Nanobody mutants against ribonuclease D

The target was ribonuclease D from Haemophilus influenzae.

Target sequence: MIKECQNPPHFRVIADNAALLEVCNLAQQKSAVALDTEFMRVSTYFPKLGLIQLYDGERVSLIDPLAITDFSPFIALLANPKVLKSLTFL

Starting nanobody, numbered sequentially rather than by an antibody scheme: QVQLVETGGGLVQAGGSLRLSCAASGSISDIDFLGWFRQAPGKEREFVATIRLGTGSLYYADSVKGRFTISRDNGKNMVYLQMHSLKPEDTAIYYCAAIDLNLRRGGPIKIYWGQGTQVTVSS

The two are predicted to dock like this:
Amino acid sequence: MIKECQNPPHFRVIADNAALLEVCNLAQQKSAVALDTEFMRVSTYFPKLGLIQLYDGERVSLIDPLAITDFSPFIALLANPKVLKSLTFL
Amino acid sequence: QVQLVETGGGLVQAGGSLRLSCAASGSISDIDFLGWFRQAPGKEREFVATIRLGTGSLYYADSVKGRFTISRDNGKNMVYLQMHSLKPEDTAIYYCAAIDLNLRRGGPIKIYWGQGTQVTVSS
């Protein structure tokens, strides 16, 4: 009846410092996250500017590095040795 | 590859000052952040301060705001951490770090670490 592949993926675009803080704080509670930079194509017009994709096991967050002026929570996540950072290529 | 070399660590009394330097070399044009982390004995490595190279924006951990100043040499790939009002809890190995977000190429985020310099603050 309900098909899993027809549900839209749950993702959130992170485009301000407060949202980045929230996402990074939640991610630091996990044992592992997946991080990479991905290009999101919404049209043929878009340039090759990447978004940081963060998957914390529950949600996909697409971080816009041009919209963020305070990366300190993200840098703290990268430095936290209790959180394994896995490489993901799509 | 990026190589990072820290200097300027040492022993200082509480309330004192030190200036750390980091020389970055290699493939620097792709680096998005350059800055400092630290690791105290028995603790996890923590963020201290960084500069976003494309914008010049500065970021500080709350524990060091108002006491530490990060800066860079515009003519060289040097980053500095000026530390004032040092406390015993600032005792740590201080690491220079360079972060490549891979924004133009895509792919994995990379962090390059220096070997570290010891800062010891005696009470």

All structures and outcomes here were computed, with each effect taken from a predicted interface score that no experiment has confirmed.

1. The mutation I111V shortened a CDR3 side chain that lay against target L78. It was predicted to be harmless, and the starting design remained the incumbent. Valine kept no consistent contact with the target, which suggested that this hydrophobic contact contributed little.

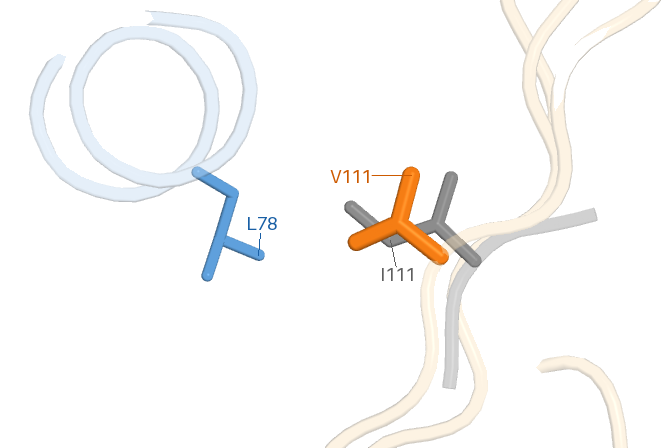
Binder mutation I111V near target L78, with the old side chain gray, the new one orange and target residues blue. These views use one predicted model apiece and draw its polar contacts as dashes; the text counts only contacts that most of the models share.

2. In R52P+N102R, the CDR2 arginine had hydrogen-bonded to the backbone of target P65 and I68 and rested on F71, while N102 in CDR3 had grazed target T37. The mutant was inferior by the score and could not be placed reliably. Proline cannot donate hydrogen bonds, making their loss a plausible cause, although R102 may have contributed.

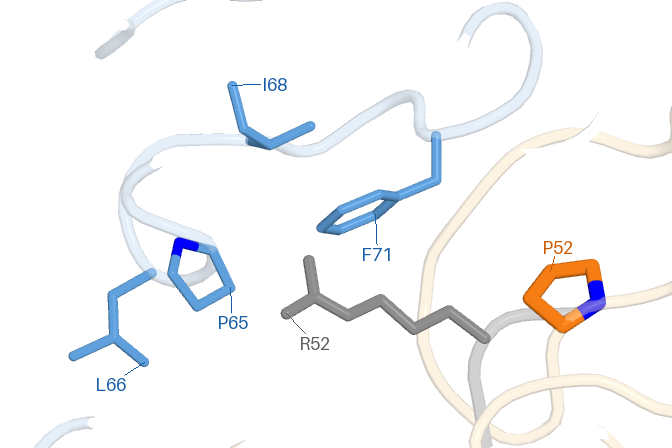
Binder mutation R52P with target P65, L66, I68 and F71.

3. N102T+R104E altered CDR3 residues that only brushed target T37 and F39, respectively. The score was essentially unchanged, and the incumbent stayed. T102 formed a hydrogen bond to T37, while E104 remained marginal. An added hydrogen bond need not bring a gain, perhaps because the groups involved must first give up water.

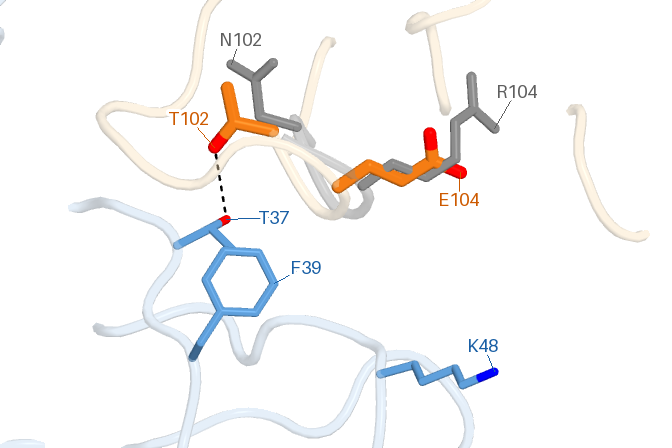
Binder mutations N102T+R104E with target T37, F39 and K48.

4. F33Y+L103Y placed tyrosines in CDR1, where F33 met target F71 and I75, and in CDR3, where L103 met target P65. The pair was predicted to be harmful, and the binding mode became uncertain. A hydroxyl on a nonpolar patch or a bulky ring near P65 could each have been responsible.

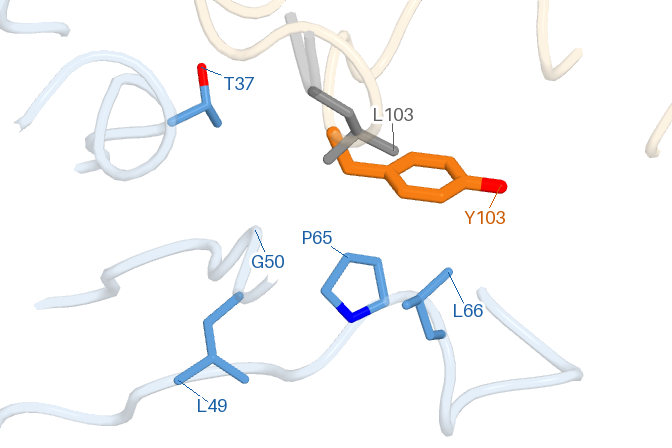
Binder mutation L103Y with target T37, L49, G50, P65 and L66.

5. G107I+P108K replaced a CDR3 glycine that shared a main-chain hydrogen bond with target T37 and a proline that leaned on target L87. This mutant proved inferior by the score, with no dependable model of the complex. Glycine permits unusual backbone angles and proline restricts them, so replacing both may have reshaped the loop.

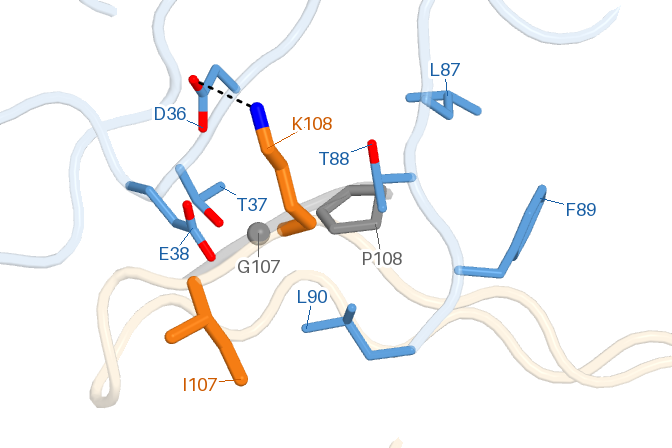
Binder mutations G107I+P108K with target residues including T37 and L87.

6. R105H+I109L changed CDR3 residues with faint contacts, R105 to target F39 and I109 to target T37, I52 and F74. The prediction rated the pair harmless, leaving the incumbent in place. H105 stayed peripheral, and L109 settled against target L35, D36 and F74. This region apparently accommodated either aliphatic shape.

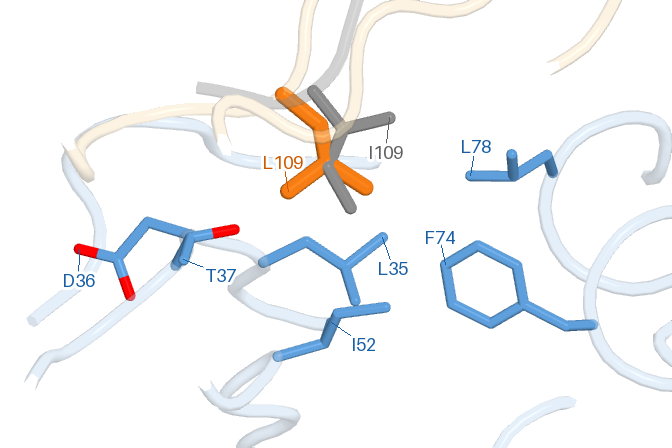
Binder mutation I109L with target residues including L35, D36 and F74.

7. F33L+T50V involved the CDR1 ring on target F71 and I75 and a CDR2 threonine that also touched I75. By the score, the mutant was inferior, and its position on the target was unresolved. Both new residues were nonpolar, so hydrophobicity alone seemed insufficient. The shape of the ring or the threonine hydroxyl may have mattered.

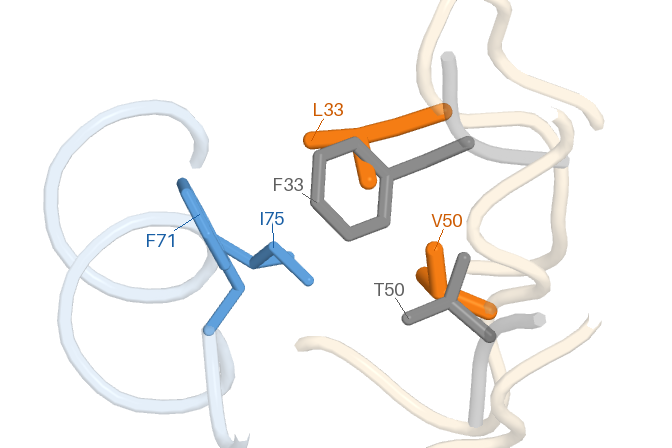
Binder mutations F33L+T50V with target F71 and I75.

8. L101V+P108A trimmed two CDR3 residues. L101 had contacted target I52 and hydrogen-bonded through its backbone to T37, and P108 had covered target L87. The combination was predicted to be harmful and gave no trustworthy arrangement. Smaller side chains may have left these nonpolar surfaces poorly covered, though neither mutation was tested alone.

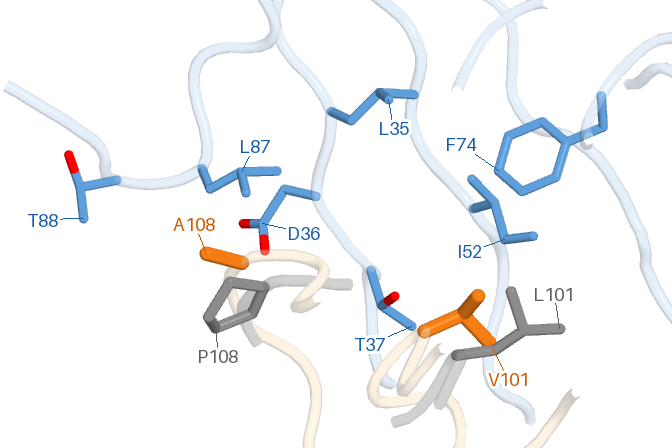
Binder mutations L101V+P108A with target residues including T37, I52 and L87.

9. Y59H replaced a CDR2 tyrosine that hydrogen-bonded to the backbone of target T69 and lay across T69, D70 and S72. The mutant was far superior by the score and became the incumbent. Histidine retained the hydrogen bond but packed only against D70. Elsewhere, binder I109 gained target L78 and framework W113 gained A79, while framework E44 and F47 lost target P81 and I75, respectively. The smaller ring may have let the nanobody seat itself differently beside this polar stretch.

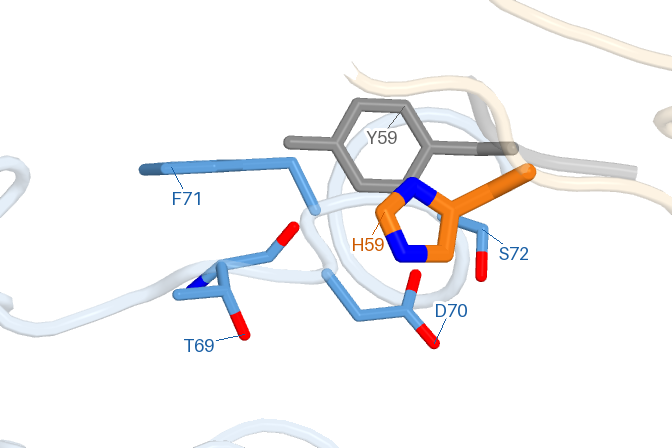
Binder mutation Y59H with target T69, D70, F71 and S72.

10. S57Y+G107S changed a CDR2 serine that skimmed target T69 and the glycine bonded to target T37. The result was inferior by the score. Y57 packed against T69, but S107 lost the main-chain bond, binder L101 lost its own bond to T37, and binder I109 left target I52. A side chain at 107 may have displaced CDR3, although the tyrosine could not be excluded as a cause.

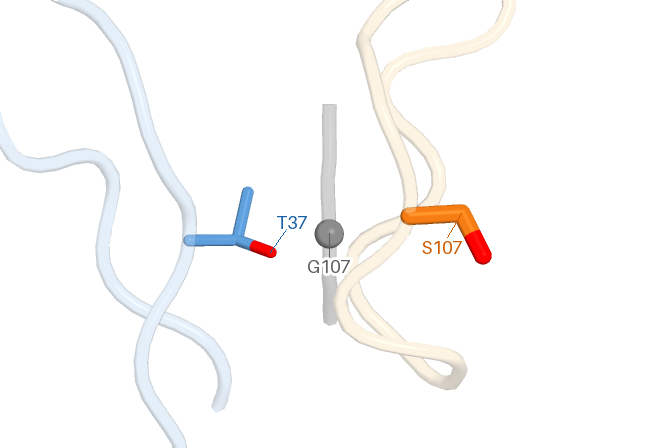
Binder mutation G107S with target T37.

11. I99L moved the branch point of a CDR3 side chain that contacted target I75 and L78 in the incumbent. This single mutation was predicted to be harmful. Leucine kept only I75, and binder R52 and I109 lost target F71 and L78, respectively. Since the two residues are isomers, shape was the likely cause, with effects reaching beyond the mutated site.

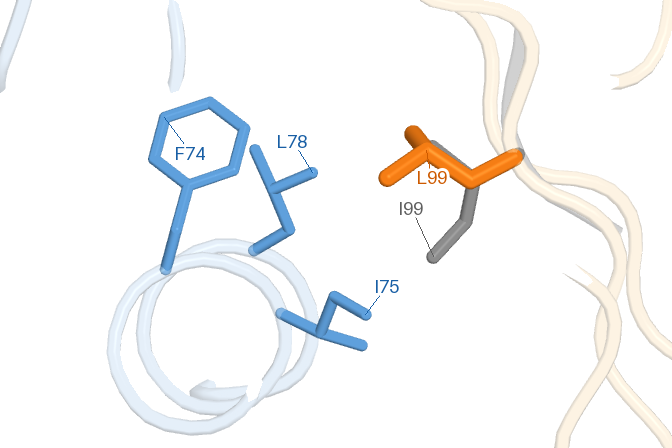
Binder mutation I99L with target F74, I75 and L78.

12. R52L+G107H exchanged the arginine that engaged target P65, I68 and F71, along with the glycine paired with target T37. The mutant was far inferior by the score, and no reliable complex emerged. Leucine could not reproduce the arginine's hydrogen bonds, and histidine added bulk where the loop approached the target closely. Either could have explained the decline.

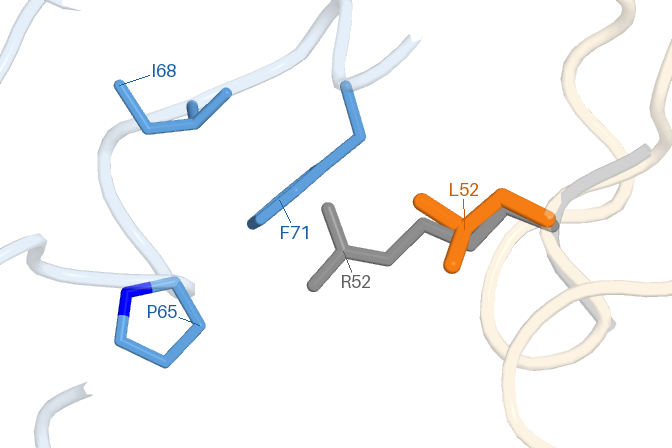
Binder mutation R52L, laid onto the earlier design's pose, with target P65, I68 and F71.

13. R52N+L101H substituted the same arginine and the leucine beside target T37 and I52. The pair was predicted to be very harmful, again without a well-defined placement. Asparagine can donate hydrogen bonds but probably lacked the reach, while histidine brought polarity to a hydrophobic site. Their separate effects remained unknown.

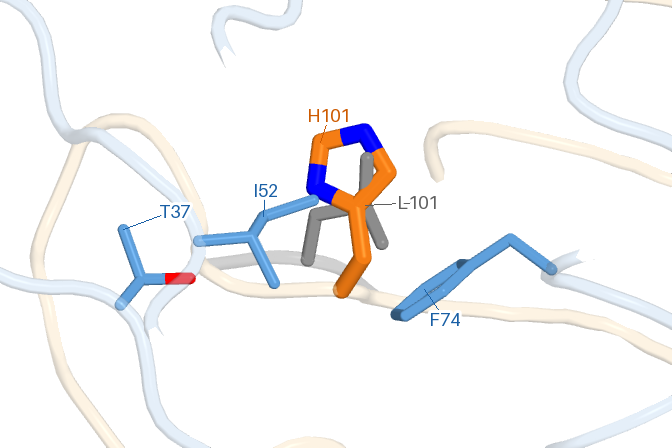
Binder mutation L101H, laid onto the earlier design's pose, with target T37, I52 and F74.

14. S57D+L58I altered adjacent CDR2 residues, of which S57 lightly touched target T69 and L58 had no persistent target contact. Superior by the score, this mutant became the incumbent, carrying both mutations alongside H59. D57 still only brushed T69, and I58 made no lasting contact, so the contacts did not explain the gain.

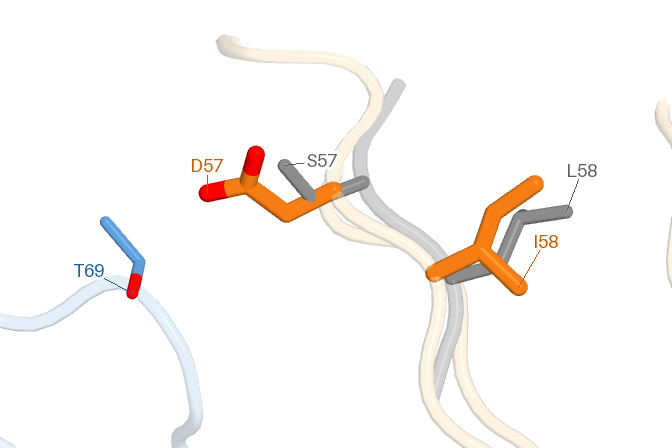
Binder mutations S57D+L58I with target T69.

15. G106M+P108Y enlarged a CDR3 glycine at the fringe of target T37 and F39 and the proline on target L87. The prediction marked the pair as harmful. M106 packed against F39, Y108 kept L87, and binder L103 gained target I52. However, binder L101 and G107 lost their backbone bonds to T37, and binder I99 lost target L78. The added packing probably came at the expense of the loop's fit.

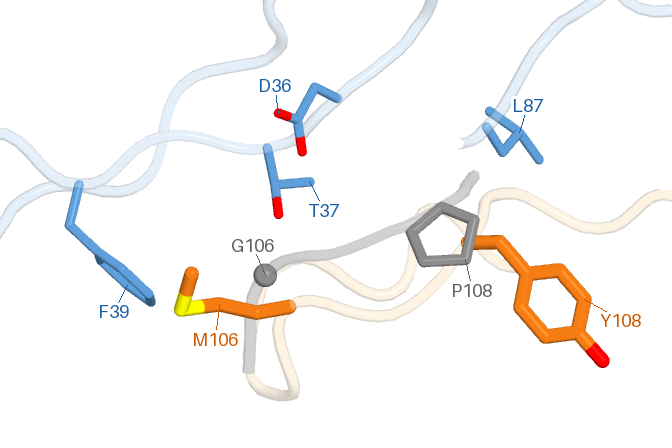
Binder mutations G106M+P108Y with target D36, T37, F39 and L87.

16. H59N+R105G replaced the CDR2 histidine, which in the incumbent only packed against target D70, and the CDR3 arginine that grazed target F39. The mutant was superior by the score and became the incumbent. N59 kept D70 and restored the hydrogen bond to the T69 backbone, while G105 stayed marginal. Binder F37 gained target A76, binder D57 closed onto T69, and the backbone of binder N102 bonded to target T37. Binder G107 lost its bond to T37, and I99 lost target L78. The compact amide may have suited the polar stretch, or the glycine may have let CDR3 adjust.

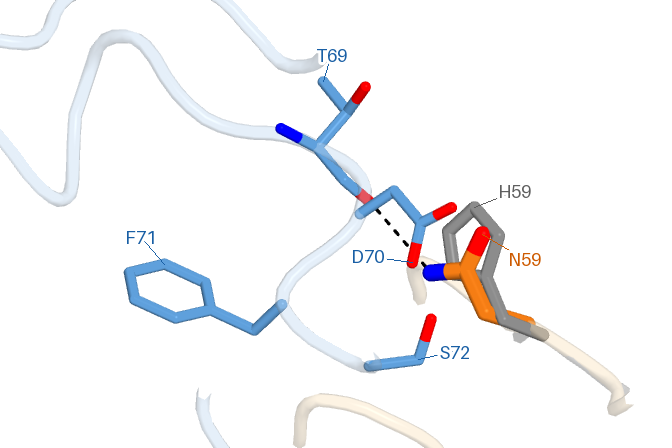
Binder mutation H59N with target T69, D70, F71 and S72.

The best design overall was this last incumbent. It differed from the start by S57D+L58I+Y59N+R105G, was far superior by the score, and had a confidently predicted interface.

Final sequence: QVQLVETGGGLVQAGGSLRLSCAASGSISDIDFLGWFRQAPGKEREFVATIRLGTGDINYADSVKGRFTISRDNGKNMVYLQMHSLKPEDTAIYYCAAIDLNLRGGGPIKIYWGQGTQVTVSS

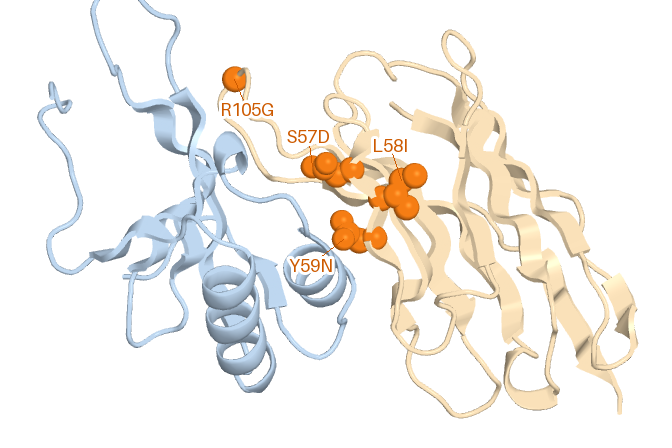
The final complex, with the target pale blue, the binder pale orange and side chains that differ from the start as orange spheres.

The predictions favored close hydrophobic cover of target F71, F74, I75, L78 and A79, supplied by binder F33, F37, T50, I99, I109 and W113. Isoleucine was preferred to leucine at 99. Binder L101 and L103 covered target I52, P108 covered L87, and framework E44 formed a salt bridge with target K82.

The target's exposed backbone appeared to call for hydrogen-bonding partners of suitable length: a long arginine at binder position 52 for P65 and I68, and a compact polar residue at 59 for T69. Target T37 was bonded to the CDR3 backbone in every incumbent, though the partner residue varied.

The predictions argued against replacing binder F33, R52, L101, G107 or P108, with the caveat that each was changed only in combination. They also disfavored added bulk at positions 106 to 108, even when it created packing. Binder positions 102, 104, 105, 109 and 111 tolerated the substitutions made in the harmless or helpful mutants, and appeared to offer the most room for variation.